# Minibinder mutations against a CheY-like chemotaxis protein

The target was a CheY-like chemotaxis protein from Alphaproteobacteria, or possibly one domain of it. The binder was a helical miniprotein of 77 residues.

Target sequence: MLQTTRNLILVEDEPLLAMMLGQTVQELGWIIDGTAYTEAGAYDLLSKCHPKLALLDLHLGATTSLAIASACRDRHIPVVFMTGYTARDIPPQCGDAPIVSKPFSSDELERAIARATENSAT

Starting binder: SSPAERTRNTFIRQNMQRLKDALIDKPEKITLNQYLLIKAIVAAVKANPAFYAEQRPMIAILEKILEKGGKALAARQ

Here is the predicted structure of the unmutated complex.
């Protein structure tokens, strides 16, 4: 059995934030298969990669990442949503996926990732 | 400042601290990704110095890390 690699995709439309989040997940021991800044880019990554986790900004400018999350669920890829300060209108389509409110600490992100990947073991 | 700007400020502060702690004593350990991130953070802070006033003292430290780490990166090709 090959060693399971901790690979993820990151979807975040703000480039500097994407770089900072990328550094954070690498410090947590993850390898980034790719970073997308748009919904179209995220679909492209899913067609090319087999990640063990998807970190999705819930809002990508004028659209959401809910369709991407649905595509991830269809592929049995765990999802963690990231959202701006007020998540008071969290769509029910997020389901049981963990949500972290920006800004968050590395520990908060690590715990959300642990919750998301724990469920995929079943 | 907007909520998005405050969020970015918080992430910048967190990343500056972690990068400094990781690299201050061993800047030669810098990776290309860390180098590029530090450059981007320094540029963002310098582009809006009033908004990022709290981060200004850390800039000199990060620039020294870039200088020493950049030499090590160049040597590694």
């Amino acid at each position: 059995m090959l060693q399971t690699t901790r690979n993820l995709i990151l979807v975040e439309d703000e480039p500097l934030l994407a770089m900072m989040l990328g550094q954070t997940v690498q410090e947590l021991g993850w390898i980034i298969d790719g970073t997308a800044y748009t919904e179209a880019g995220a679909y492209d990554l899913l067609s090319k990669c087999h990640p063990k986790l998807a970190l999705l900004d819930l809002h990508l400018g004028a659209t959401t990442s809910l369709a991407i999350a649905s595509a991830c669920r269809d592929r049995h890829i765990p999802v963690v949503f990231m959202t701006g300060y007020t998540a008071r209108d969290i769509p029910p389509q997020c389901g049981d996926a963990p949500i972290v409110s920006k800004p968050f600490s590395s520990d908060e992100l690590e715990r959300a990732i642990a919750r998301a990947t724990e469920n995929s073991a079943t | 400042s907007s909520p998005a700007e405050r969020t970015r400020n918080t992430f910048i502060r967190q990343n500056m601290q972690r990068l400094k702690d990781a690299l201050i004593d061993k800047p030669e350990k810098i990776t290309l990704n860390q180098y590029l991130l530090i450059k981007a953070i320094v540029a963002a802070v310098k582009a809006n110095p009033a908004f990022y006033a709290e981060q200004r003292p850390m800039i000199a430290i990060l620039e020294k890390i870039l200088e020493k780490g950049g030499k090590a990166l160049a040597a590694r090709q």

The site combined a helical face of the target, including L17, M19, M20, Q23, T24 and E27, with a loop carrying K102, P103 and F104. In the starting design, the binder's first helix placed T7, T10 and F11 against the loop and F11, I12, N15 and R18 against the helical face, while R8 formed a salt bridge with target E14. The second helix contributed L37 and A40.

All structures and binding effects here were computed, and only experiments could confirm them. Each mutant was compared with its parent, the highest-ranked design at that point.

## I38M

I38M, in the binder's second helix, was predicted to be beneficial and became the parent. Neither isoleucine nor methionine made steady contact with the target. Elsewhere, binder I41 began to pack against target M20, and binder R8 lost its salt bridge with target E14. The flexible methionine may have let the helix settle differently, but no direct contact explained the gain.

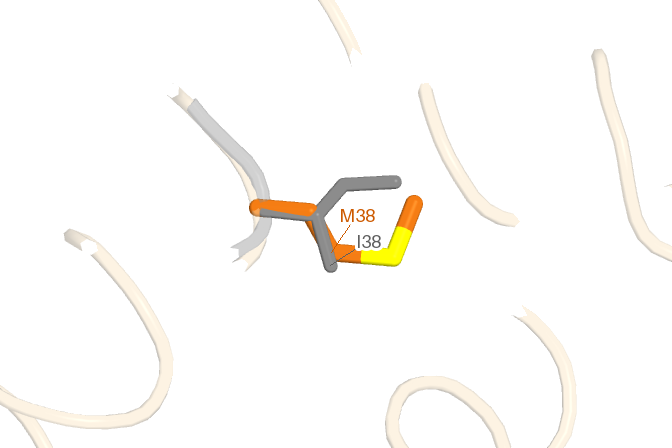
Binder I38M, with no target residue near enough to draw; close-ups show the old side chain in gray, the new one in orange and target residues in blue. These views use one predicted model apiece and draw its polar contacts as dashes; a bond that most other predictions lack is treated as absent in the text.

## N15M

The first-helix mutation N15M ranked better and was carried forward with I38M. Asparagine had rested on target M20; methionine kept that contact and reached Q23 as well. A longer, nonpolar side chain probably suited the greasy surface of M20 better than an amide, which is costly to shield from water. Binder P3 also gained packing on target Y85, while binder R18 lost its hydrogen bond to target S106.

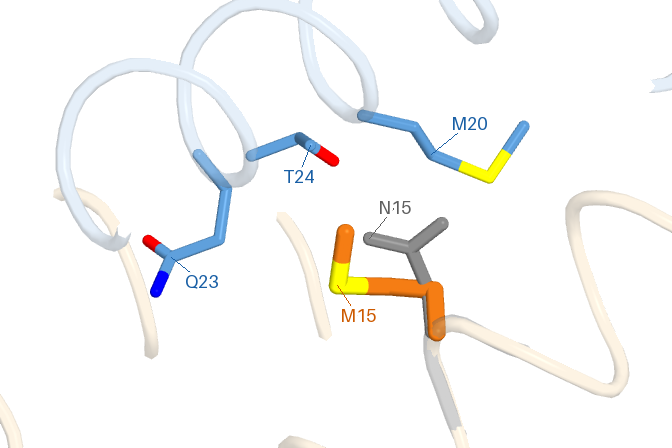
Binder N15M beside target M20, Q23 and T24.

## I12F

I12F ranked far worse than the parent and was dropped. In the parent, this first-helix isoleucine lay against target L16 and M20, but the mutant could not be placed on the target with confidence. Both side chains are hydrophobic, so the likelier problem was the size or shape of the rigid ring.

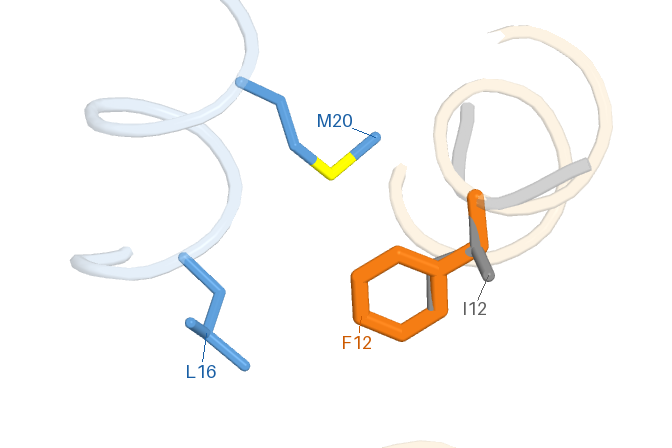
Binder I12F with target L16 and M20.

## L37W

L37W, in the second helix, was predicted to be strongly deleterious. Leucine had covered target M19, M20 and Q23. The mutant bound in a different modelled pose, with tryptophan against target L17, M20, L21, K102, P103 and F104 and hydrogen-bonded to the F104 backbone. This was largely the patch that binder F11 had occupied. The indole may have been too bulky for the leucine's place, and its extensive new contacts did not make the rearranged complex competitive.

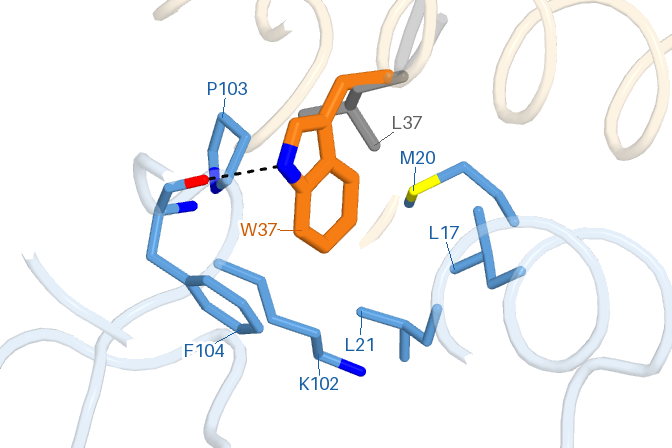
Binder L37W with target L17, M20, L21, K102, P103 and F104, the old binder superimposed on the new pose.

## L19K

The L19K mutant ranked worse. The first-helix leucine had only grazed target Q23, whereas lysine hydrogen-bonded to it and formed a salt bridge with target E27. The backbone of binder N33 also gained a hydrogen bond to Q23, but binder M15 lost its packing there. Exposed polar bonds compete with water, and these may have been worth less than the packing that was lost.

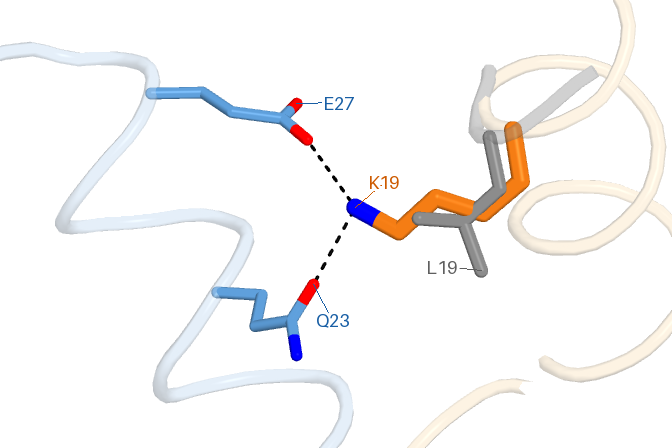
Binder L19K near target Q23 and E27.

## T7G

T7G was predicted to be neutral, so the parent was kept. Threonine, early in the first helix, had packed on target K102 and P103; glycine only brushed Y85 and P103. Binder A4 and F11 picked up contacts with target Y85, and binder P3 moved from Y85 to target T86. This repacking may have made up for the missing side chain.

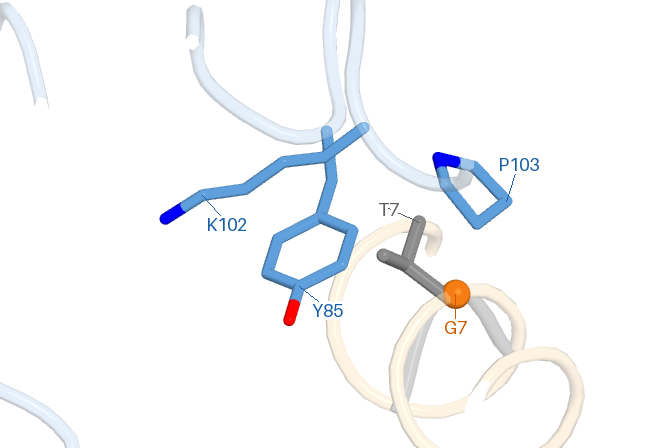
Binder T7G with target Y85, K102 and P103.

## F11Y

F11Y ranked far worse. The first-helix phenylalanine sat between the target's helix and loop, touching L17, M20, K102, P103 and F104. Tyrosine retained all of these and added a hydrogen bond to the F104 backbone. Binder R18 regained its bond to target S106, and binder P3 left target Y85.

The contacts did not account for so large a drop. One possibility was that burying a hydroxyl in this mostly nonpolar pocket cost more than the new bond repaid.

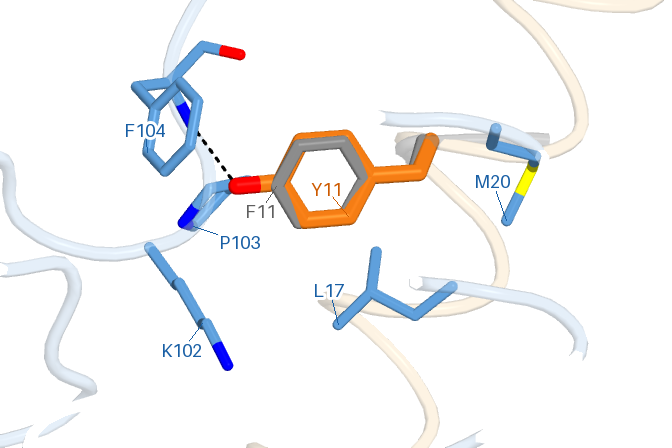
Binder F11Y among target L17, M20, K102, P103 and F104.

## I41N

A strongly deleterious effect was predicted for I41N, in the second helix. Isoleucine had packed on target M20, while asparagine lay against target M19 and hydrogen-bonded to target Y37 in a shifted pose. Binder P3, T7 and T10 lost their packing on target Y85, K102 and P103, respectively. Binder R8 now met Y85, and binder M15 reached target L17 and L21. Removing hydrophobic cover from M20 probably undid a contact that helped hold the binder in register.

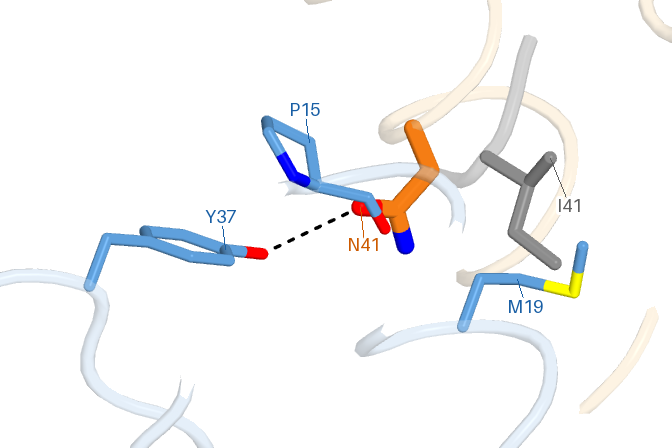
Binder I41N with target P15, M19 and Y37, the old binder overlaid on the new pose.

## R8K

R8K ranked about level with the parent and was not adopted. The first-helix arginine had only lightly touched target L16. Lysine packed against L16 and formed a salt bridge with target E14, while binder P3 lost contact with target Y85. The charge pair brought no net gain, perhaps because it lay at the solvent-exposed rim of the site.

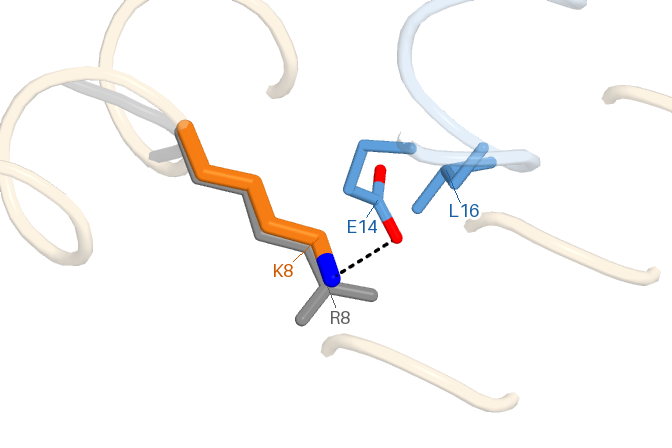
Binder R8K beside target E14 and L16.

## F11R

The F11R mutant ranked far worse. No reliable pose emerged once arginine replaced the ring that had packed on target L17, M20 and the K102 to F104 loop. A positive charge would be expensive to bury here, especially next to K102. Together with F11Y, this suggested a pocket that favored a wholly nonpolar side chain.

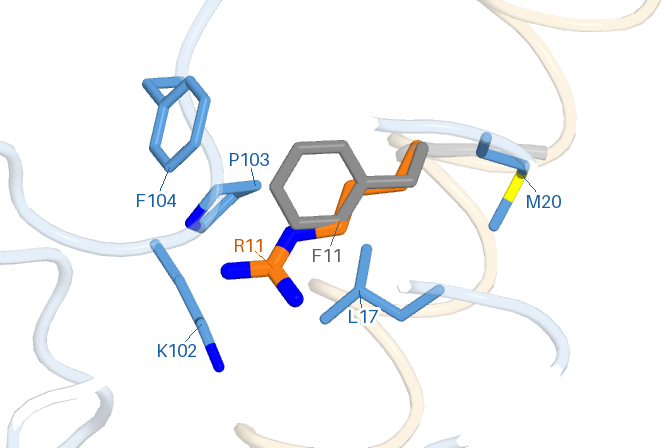
Binder F11R with target L17, M20, K102, P103 and F104, the mutant laid onto the parent's pose.

## R18Q

R18Q was predicted to be deleterious. From the first helix, arginine had hydrogen-bonded to target T24 and formed a salt bridge with target E27. The shorter, uncharged glutamine only skimmed T24, E27 and S106. Binder Q14 gained a hydrogen bond to the backbone of target F104, and binder P3 lost its packing on target Y85. Arginine's reach and charge appeared to matter at this polar end of the site.

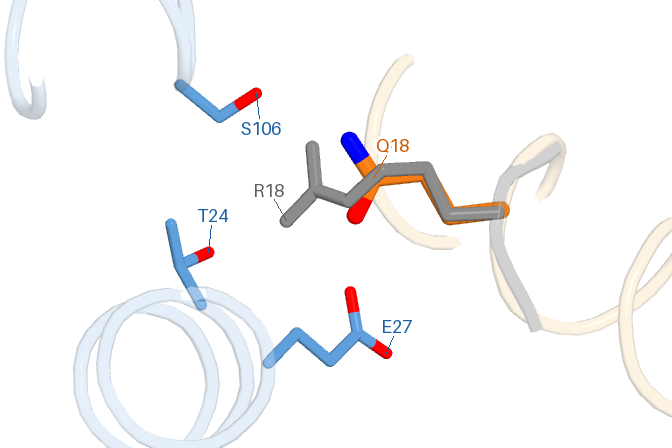
Binder R18Q near target T24, E27 and S106.

## I12Y

I12Y ranked far below the parent. The isoleucine's packing on target L16 and M20 gave way to a complex with no dependable pose. Because phenylalanine had fared similarly, the aromatic ring was a likelier cause than the hydroxyl, and the position seemed suited to a compact aliphatic side chain.

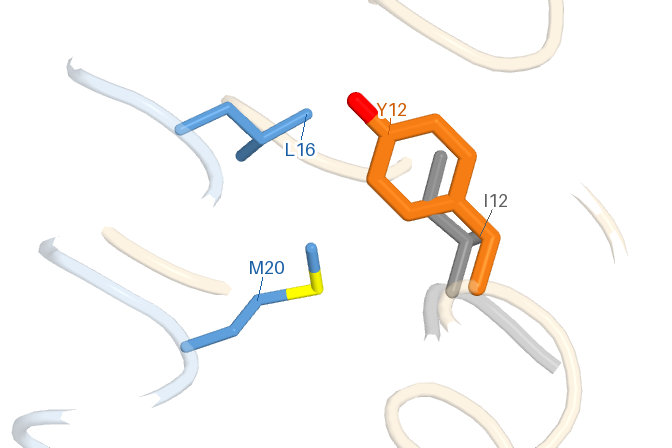
Binder I12Y with target L16 and M20, the mutant placed in the parent's pose.

## P3V

P3V left the ranking essentially unchanged, and the parent stayed. Proline, at the start of the first helix, had packed on target Y85, whereas valine made no lasting contact. That contact therefore seemed to contribute little, and its loss was unlikely to explain the drops seen in other mutants.

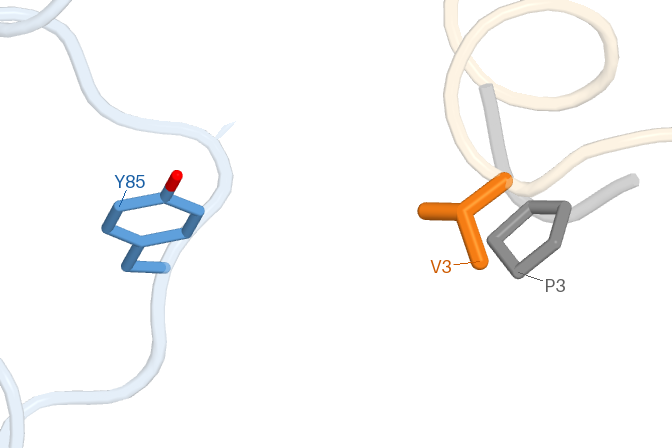
Binder P3V and target Y85.

## N33R

The prediction for N33R was neutral, and it was not carried forward. The second-helix asparagine had made only glancing contact with target Q26. The longer arginine both packed against Q26 and hydrogen-bonded to it. Fixing a flexible, well-hydrated side chain at the edge of the site may have cost about as much as these contacts returned.

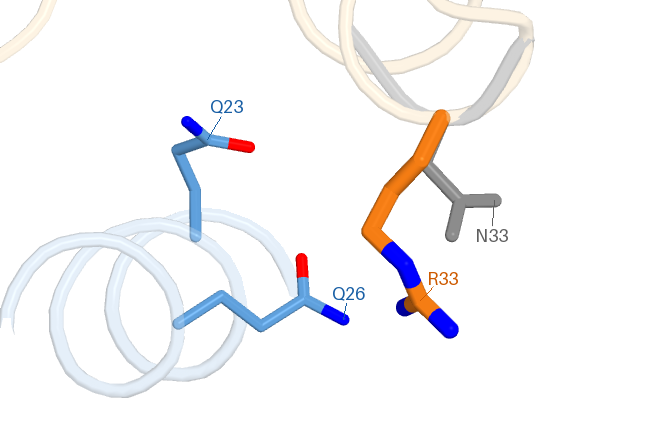
Binder N33R beside target Q23 and Q26.

## Q34L

Q34L was predicted to be strongly deleterious. The second-helix glutamine had been only marginally in contact with target Q23, yet the leucine mutant could not be confidently positioned. So faint a contact did not explain the result. Glutamine's polarity or shape may have helped maintain the arrangement of the binder's own helices.

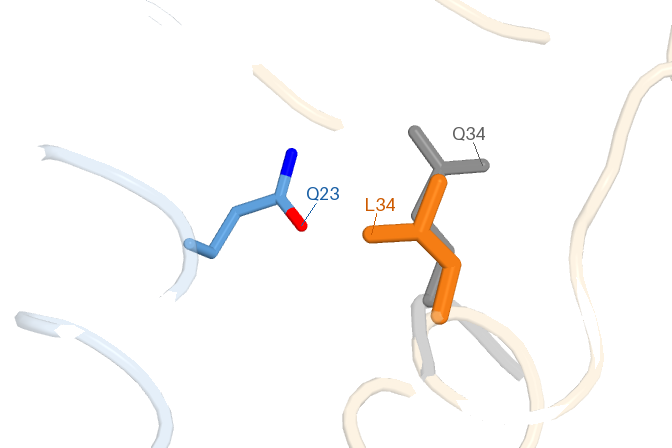
Binder Q34L with target Q23, the mutant superimposed on the parent's pose.

## R8I

R8I ranked much the same as the parent and was not kept. Where arginine had just brushed target L16, isoleucine packed on target L17 and M20, and binder P3 lost contact with target Y85. With lysine also neutral, this position appeared to tolerate both charged and hydrophobic side chains without rewarding either.

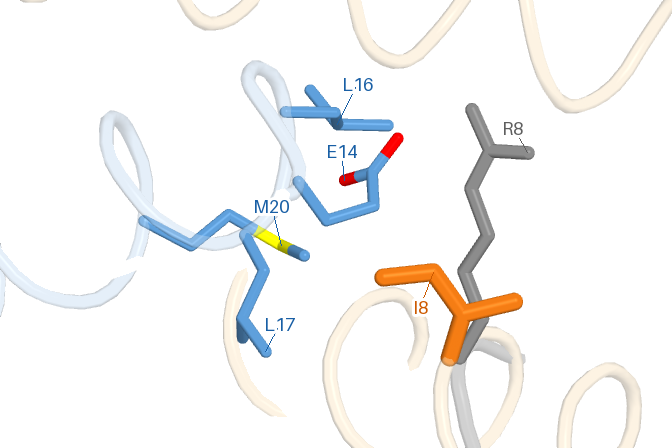
Binder R8I with target E14, L16, L17 and M20.

## L36F

L36F, in the second helix, was predicted to be neutral. Leucine and phenylalanine each made only slight contact with target M19. The larger ring added no packing on the target, which probably explained the lack of effect, and the parent was retained.

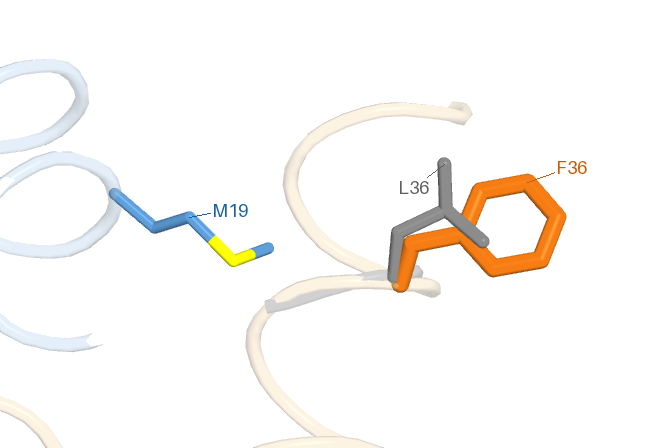
Binder L36F near target M19.

## Final design and target preferences

The best design overall carried I38M and N15M. It ranked far better than the starting binder, and its interface was predicted with confidence.

Final binder: SSPAERTRNTFIRQMMQRLKDALIDKPEKITLNQYLLMKAIVAAVKANPAFYAEQRPMIAILEKILEKGGKALAARQ

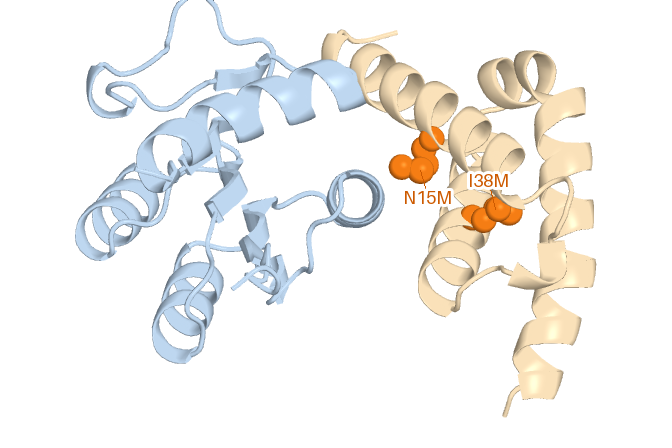
The final complex, with the target in pale blue, the binder in pale orange and the side chains that differ from the start as orange spheres.

The predictions favored a closely fitted hydrophobic core around target M20, supplied by binder F11, I12, M15, L37 and I41. They favored phenylalanine at position 11 for the pocket between target L17, M20 and the K102 to F104 loop, compact aliphatic side chains at 12, 37 and 41, and methionine at 15, reaching across to target Q23. At the polar end, arginine at 18 was preferred for target T24 and E27. Methionine at 38, glutamine at 34 and leucine at 19 were also favored over the alternatives tried, despite little or no direct contact. Binder T10 and A40 touched the target but were not varied, and positions 3, 7, 8, 33 and 36 tolerated the changes tested.

The predictions argued against aromatic rings at 12, tryptophan at 37, and polar or charged groups at 11 and 41. Extra hydrogen bonds and salt bridges did not by themselves improve modelled binding, and were best not pursued at the expense of the packing around target M20.